# Mutating a minibinder against the ribonuclease P protein component

The target is the ribonuclease P protein component from the Bacteroidota/Chlorobiota group.

Target sequence: MILRGKDNFTRIFSEARPVYGKQIDMRYIFFDDPAEGFKIAFIAGKKTGKAARRNRIKRLMREAYRLNRHNLEKSVAESGVGFHGALIARRSDTSYKTVEQDIIKLLDRAAKDPILAGAGQ

Starting binder sequence: QNIYSKLKKLAKEFVKEHIGFYMLIIIILVEVLGETVEEARKEVIEELAPMLLEEVPGFDKKEVEKVIDEILKPIMEIVEKFLKKAEEEQ

Folding the sequences together gives this model.
């Protein structure tokens, strides 16, 4: 546990790849071991608002992800790698349309990450 | 107590399976969003507990949270030390 956790932590800290949208950011890391699975989180920091507002923006991000996840999940699966990522709201005073536009672009950029093209071989 | 020993064993396996993912979440909460390590730990417990509870339906949410918290505490100490070292290497 300790040794495995330390190795993963070092990789996450040094290798997480930032991608920036207008109001939503994304960070993710790929793992050579597909046993790490496909996992994604929806995060709103305390500065974005009170609990109800943070829960709302998380819900909007989950819905936008659910509707637009196919290409990213397919690319990761075809490449045979693990994927851990996060979508991070920088504000909570925004519309679903704006959230979805950011998330579509962020997921598209992640799906096209050069590591996925090289890892699939 | 044998029941709690089984819960602790299952919780350890569950944490092991998911710890890499939640370390990413902790790093983001602390380094990107400015939360304390303690705040990040509580948020991770709140995310993990429902997932584990689905595997151990005989326990309530607070029991599961307490067991996860006990398992996470020494891991969070390691995470905190690593975050401090990483800041010094910048």
């Amino acid at each position: 546990m300790i040794l495995r956790g330390k190795d993963n932590f070092t990789r996450i800290f040094s290798e997480a790849r930032p991608v920036y949208g207008k109001q939503i950011d994304m960070r993710y890391i790929f793992f050579d071991d597909p046993a790490e699975g496909f996992k994604i989180a929806f995060i709103a920091g305390k500065k974005t608002g009170k609990a109800a507002r943070r829960n709302r923006i998380k819900r909007l991000m989950r819905e936008a992800y659910r509707l637009n996840r196919h290409n990213l999940e397919k690319s990761v699966a075809e490449s045979g790698v693990g994927f851990h990522g996060a979508l991070i709201a920088r504000r909570s005073d925004t519309s679903y349309k704006t959230v979805e536009q950011d998330i579509i672009k962020l997921l598209d950029r992640a799906a096209k990450d050069p590591i996925l093209a090289g890892a699939g071989q | 107590q044998n029941i709690y020993s089984k819960l602790k064993k299952l919780a350890k396996e569950f944490v092991k399976e998911h710890i890499g993912f939640y370390m990413l979440i902790i790093i983001i909460l602390v380094e990107v969003l400015g939360e304390t390590v303690e705040e990040a730990r509580k948020e991770v417990i709140e995310e993990l507990a429902p997932m584990l509870l689905e595997e151990v339906p005989g326990f309530d949410k607070k029991e599961v949270e307490k067991v996860i918290d006990e398992i996470l505490k020494p891991i969070m100490e390691i995470v905190e030390k690593f975050l401090k070292k990483a800041e010094e290497e910048q």

All structures and outcomes here come from computational predictions of the binding interface, not from measurements.

## Step 1: K16E + F21W

Would K16E + F21W be expected to raise or lower binding relative to the starting sequence?

Result: Lower it sharply, most likely. Beforehand, binder K16 touches target M1, while binder F21 rests against target K39, I40, A41 and H84, with a backbone hydrogen bond to H84. The mutant cannot be placed reliably on the target. Tryptophan may be too bulky, but the charge reversal could also contribute.

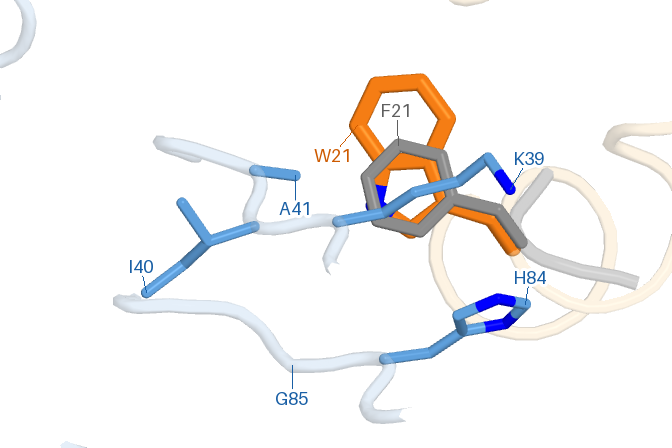
F21W beside target K39, I40, A41 and H84, with the old side chain gray, the new one orange and target residues blue. Throughout, dashed lines are the polar contacts of just the one model drawn; the text counts only contacts that most of the models share.

## Step 2: E17R + V32A + E35L + E43M

Is E17R + V32A + E35L + E43M likely to hurt the interaction?

Result: Yes, it likely hurts badly. In the parent sequence, E17 has a backbone hydrogen bond to target K39, V32 meets target R27, E35 meets target K46, and E43 forms a salt bridge with target K58. No dependable binding mode remains. Removing acidic groups near basic target residues is a plausible cause, though no mutation is isolated.

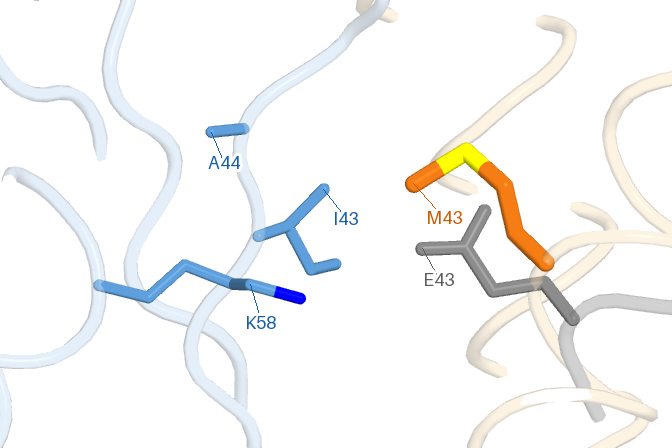
E43M with target I43, A44 and K58.

## Step 3: L83F

Is L83F a good or bad idea for predicted binding?

Result: Neither, really; predicted binding holds steady, and the parent sequence stays. Either side chain reaches target F9 from helix 3, so the ring apparently adds little to what leucine supplies.

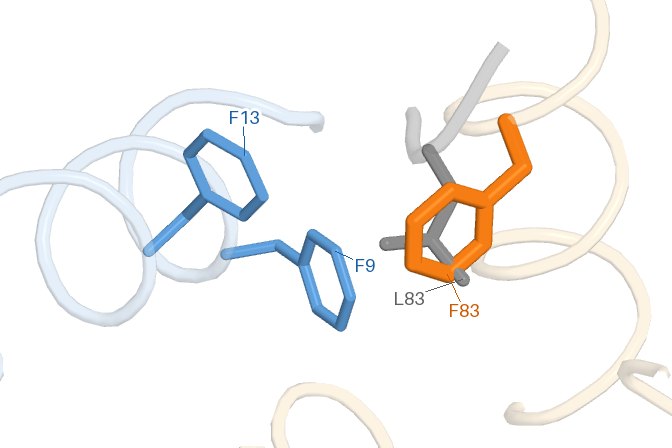
L83F with target F9 and F13.

## Step 4: K12I + E35K

In which direction does K12I + E35K shift predicted affinity?

Result: Steeply downward. Binder K12 only grazes target M1, whereas the binder's loop residue E35 lies against target K46. The mutant has no convincing placement. Repulsion between the new lysine and target K46 is one possible explanation, although K12I may share the blame.

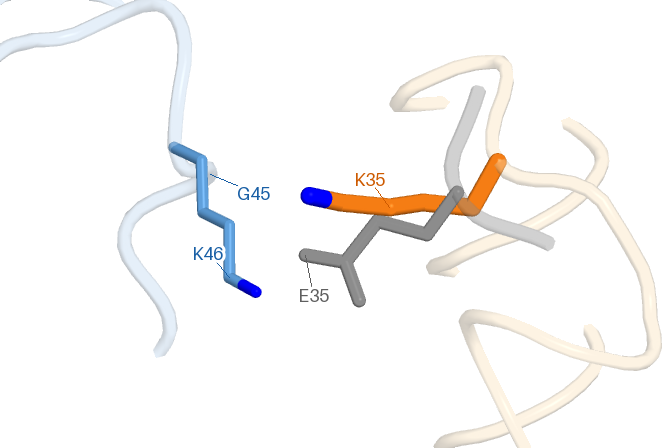
E35K with target G45 and K46.

## Step 5: F21Y + E39L

Relative to the parent sequence, is F21Y + E39L predicted to raise or lower binding?

Result: Lower it, most likely. Binder Y21 still meets target K39, I40 and A41, but loses the packing and backbone hydrogen bond with target H84. Binder E17 also loses its bond to target K39, while binder L39 keeps the contact with target K46. The added hydroxyl may fit poorly, though the mutations are not separated.

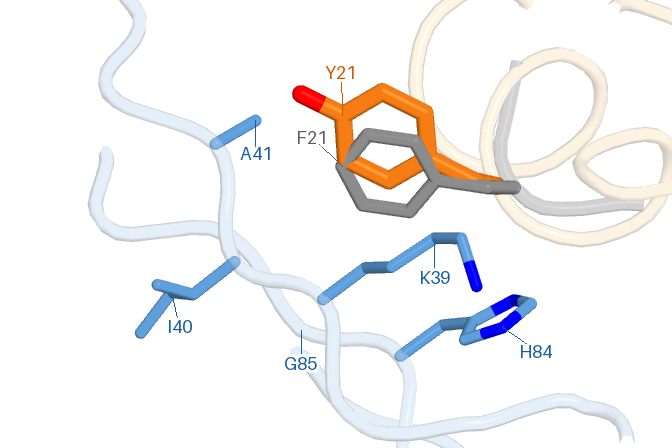
F21Y with target K39, I40, A41 and H84.

## Step 6: K12M + F21E + F82S + L83H

Would K12M + F21E + F82S + L83H be expected to harm the interaction?

Result: Yes, it probably harms it. The binder shifts, and its E21 only brushes target A41. Binder F82 covers target F9, T10 and F13, but its serine replacement scarcely reaches T10. Binder H83 leaves target F9, and binder M12 makes no lasting contact. Polar side chains seem poor substitutes on these largely hydrophobic patches, even with new salt bridges elsewhere.

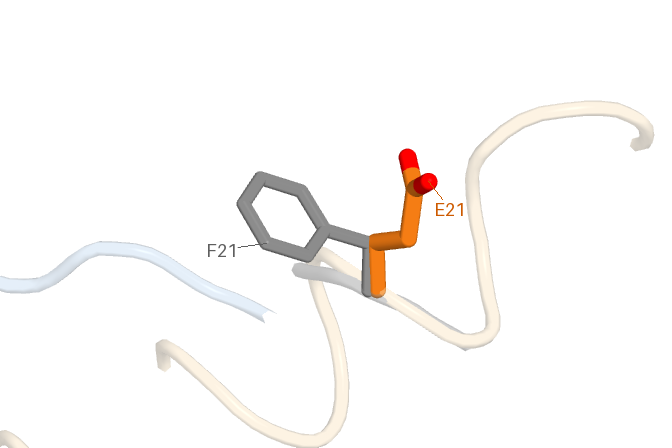
F21E, with the old binder overlaid on the new pose and no target residue near enough to draw.

## Step 7: G20N

For modelled binding, is G20N a good move or a bad one?

Result: A good one; predicted affinity rises, and this becomes the parent sequence. Glycine in helix 1 only skims target N8, I12 and H84. Asparagine settles against target N8, I12, F31 and E36, hydrogen bonding to N8 and E36. Filling this partly polar space appears to outweigh losses elsewhere, including binder E43's salt bridge to target K58.

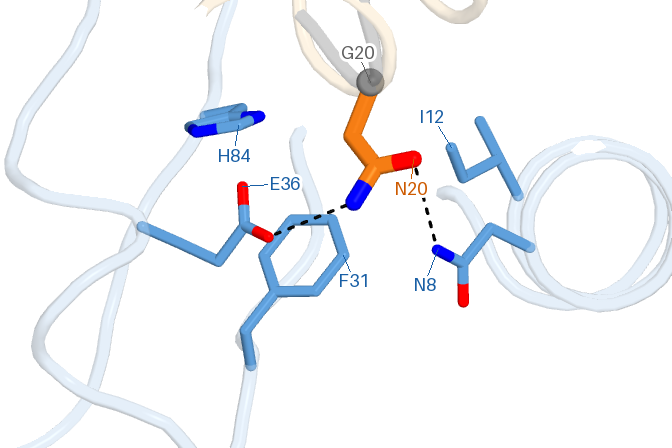
G20N with target N8, I12, F31 and E36.

## Step 8: M23L

Which way does M23L move predicted affinity?

Result: Neither way; affinity is expected to stay about the same, and the mutation is not kept. Methionine touches target G5, N8, F9 and I12, while leucine retains only F9 and I12. The hydrophobic contacts may be the ones that matter.

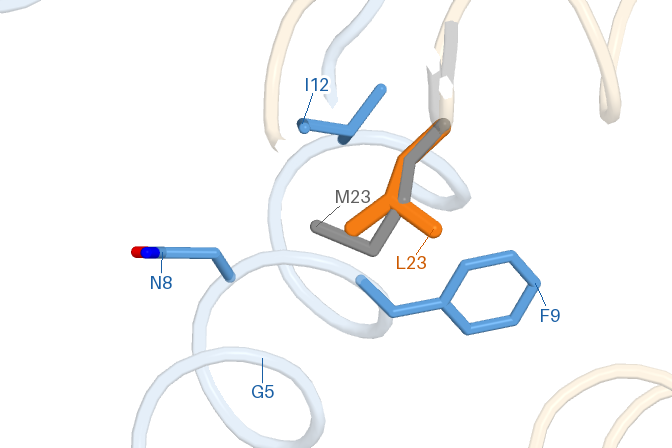
M23L with target G5, N8, F9 and I12.

## Step 9: P50D + I78D

Is P50D + I78D expected to strengthen or weaken binding?

Result: Strengthen it, most likely, and both mutations are carried forward. Binder I78 touches target I2 and K6; aspartate keeps only K6, whose positive charge may suit it. Binder position 50 has no stable target contact either way, though removing proline could steady helix 2. The contacts alone do not explain the gain.

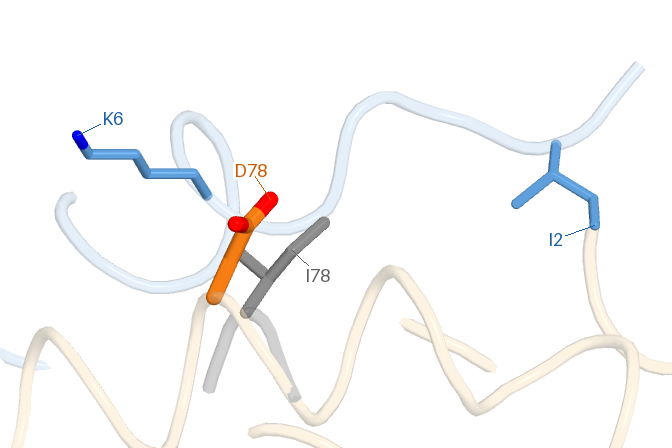
I78D with target I2 and K6.

## Step 10: N20G

Is N20G likely to damage the interaction?

Result: Yes, the predicted damage is severe, so N20 stays. Glycine gives up the hydrogen bonds to target N8 and E36 and the packing against target I12 and F31. The binder shifts, leaving G20 grazing target M1, which suggests that asparagine helps position helix 1.

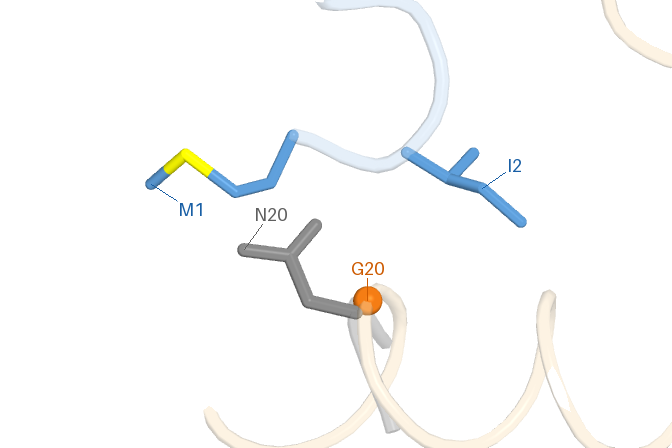
N20G with target M1 and I2, the old binder overlaid on the new pose.

## Step 11: K16N + M23L + I25V + K73A

Is K16N + M23L + I25V + K73A good or bad for predicted binding?

Result: Good; modelled affinity rises, and all four enter the parent sequence. Binder N16 lies against target M1 and L3, where lysine hardly reaches L3. Binder L23 keeps target G5, F9 and I12 but drops N8. Binder V25 loosens the contact with target I43, and position 73 stays out of the interface. The closer fit at the target's N-terminus may help, but no single mutation can take credit.

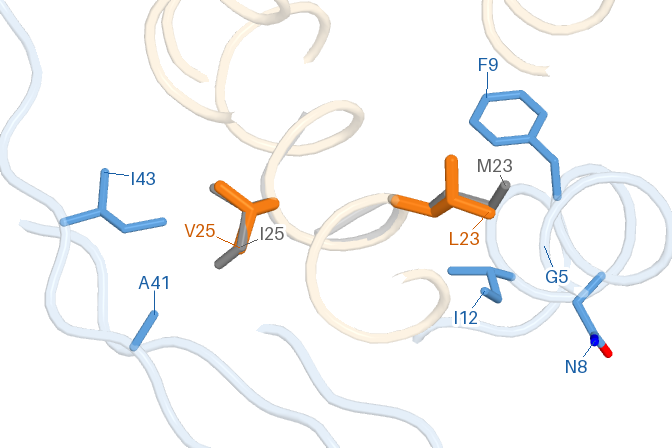
M23L + I25V with target G5, F9, I12, A41 and I43.

## Step 12: I27Y + E31K

In which direction is I27Y + E31K expected to shift affinity?

Result: Downward; predicted affinity drops. Binder position 27 still meets target F9, I12 and F13, and position 31 still meets target F13. The losses lie elsewhere: binder N20, I75 and L83 leave target I12, L3 and F13, respectively. The larger tyrosine may disturb nearby packing, though the charge reversal could also matter.

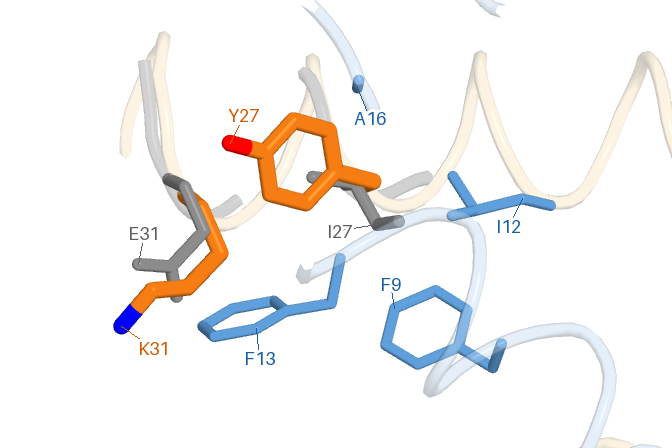
I27Y + E31K with target F9, I12, F13 and A16.

## Step 13: I28V

Would I28V be expected to raise or lower binding relative to the parent sequence?

Result: Neither; predicted binding is little changed, and I28 remains. Valine preserves the contacts with target R27, I43 and I88, and binder V32 now reaches target I88 too. A slightly smaller branched side chain seems sufficient.

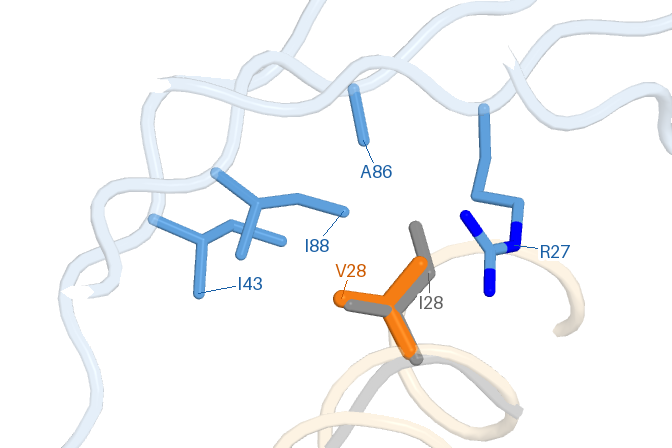
I28V with target R27, I43, A86 and I88.

## Step 14: F21P + L24I

Should we expect F21P + L24I to hurt the interaction?

Result: Yes, it likely hurts a great deal. Binder P21 loses the packing and backbone hydrogen bond with target H84, and binder I24 keeps target I12 and H84 but loses G85. The binder moves, taking its N20 away from target I12 and F31. Proline lacks a backbone NH and may distort helix 1, although L24I could contribute.

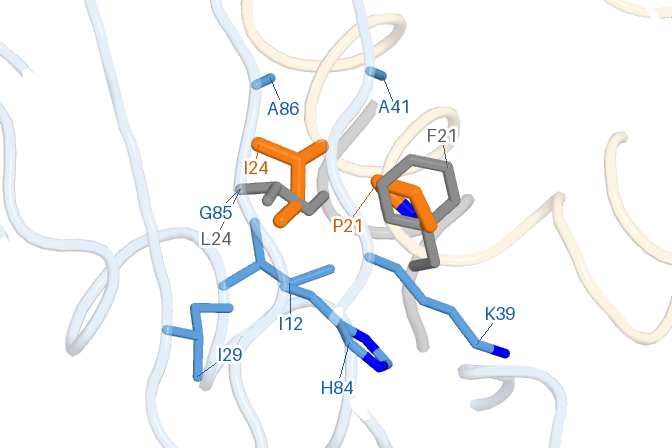
F21P + L24I with target I12, K39, A41, H84 and G85.

## Step 15: E35Q + I75E

Is E35Q + I75E a good or bad idea for predicted binding?

Result: Bad; computed binding falls sharply. Binder I75 rests on target L3, a contact that glutamate fails to hold. Binder Q35 trades packing against target K46 for a hydrogen bond to its backbone, while binder E43 loses its salt bridge to that lysine. Lost hydrophobic contact and weaker charge pairing may both count.

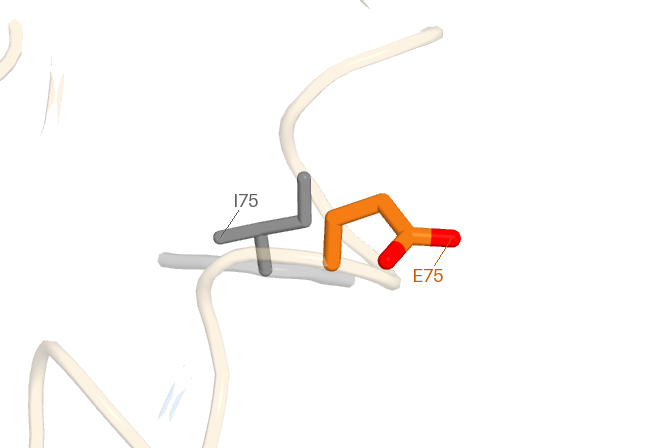
I75E, with the old binder overlaid on the new pose and no target residue close enough to show.

## Step 16: N20G

Which way does N20G shift modelled affinity in the current parent sequence?

Result: Far downward, according to the prediction. Asparagine's packing and its hydrogen bond to target E36 give way to glancing contacts with target G5, I12 and H84. As in step 10, binder F21 loses its backbone bond to target H84, suggesting that N20 also supports its neighbour.

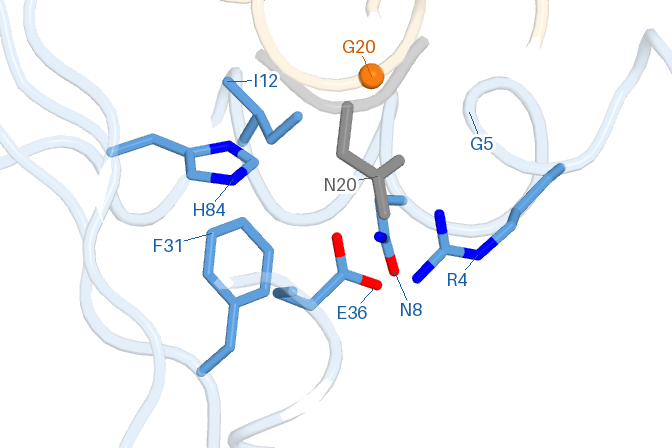
N20G with target G5, N8, I12, F31, E36 and H84.

## Step 17: I27V + E35N

Is I27V + E35N predicted to strengthen or weaken binding?

Result: Weaken it, most likely. Binder V27 keeps target F9 and F13 but no longer reaches I12. Binder N35 loses hold of target K46, and binder E43's salt bridge to that lysine disappears. Either shorter side chain, or the lost charge, could be responsible.

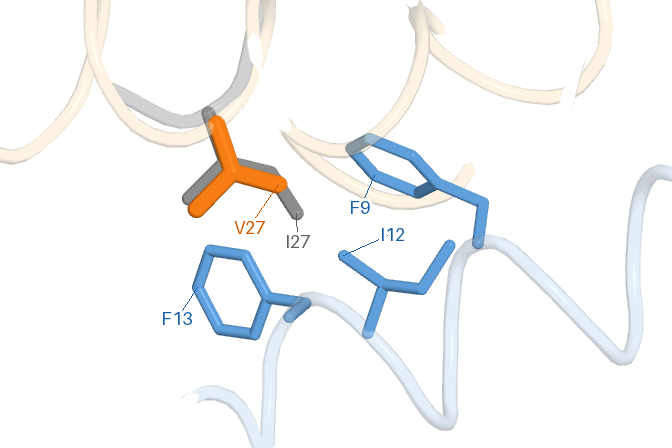
I27V with target F9, I12 and F13.

## Step 18: K12E

Is K12E likely to harm the interaction?

Result: No, it probably stays about the same, and the parent sequence is retained. Lysine makes no persistent target contact, and glutamate only brushes target M1 and L3. This position seems too peripheral for its charge to matter much.

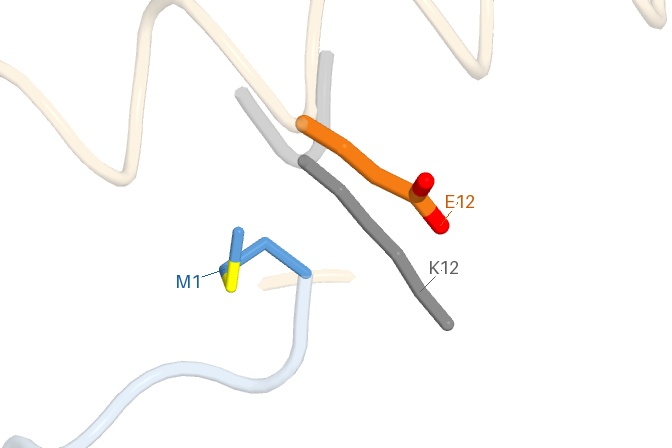
K12E with target M1.

## The final design

The best design comes from step 11 and carries K16N + G20N + M23L + I25V + P50D + K73A + I78D. It is predicted to bind far better than the starting sequence, with a confidently modelled interface.

Final sequence: QNIYSKLKKLAKEFVNEHINFYLLVIIILVEVLGETVEEARKEVIEELADMLLEEVPGFDKKEVEKVIDEILAPIMEDVEKFLKKAEEEQ

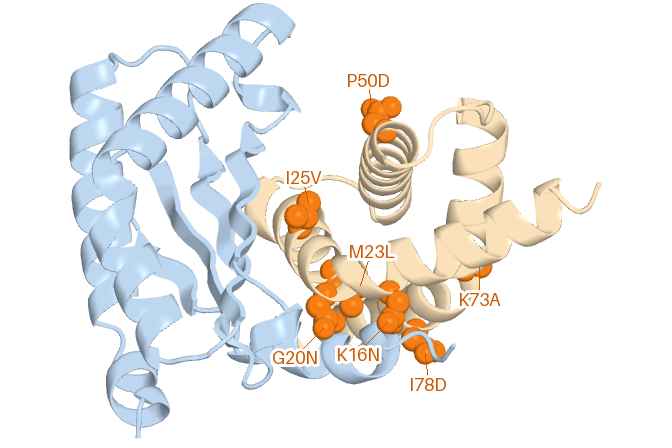
The final complex, with the target pale blue, the binder pale orange and side chains that differ from the start as orange spheres.

## What this target wants from a binder

The predictions most clearly favor asparagine over glycine at binder position 20, where it fits among target N8, I12, F31 and E36 and hydrogen bonds to E36. Next door, they favor binder F21 against target K39, I40, A41 and H84. Designs with tryptophan, tyrosine, glutamate or proline there all fare worse, though each carries other mutations.

Around target F9, I12 and F13, the predictions favor hydrophobic side chains: binder L23, L24 and I27 on helix 1, and V79, F82 and L83 on helix 3. Binder I28 extends the packing to target I43 and I88, and binder I75 to target L3. Methionine at 23, valine at 28 and phenylalanine at 83 are tolerated.

On less direct evidence, they favor acidic residues near target lysines: binder E35 and E43 by target K46, and binder D78 by target K6. The main thing to avoid is glycine at binder position 20. The combined mutations also caution against replacing binder F21 or E35, resizing I27, or putting polar side chains at 75, 82 and 83.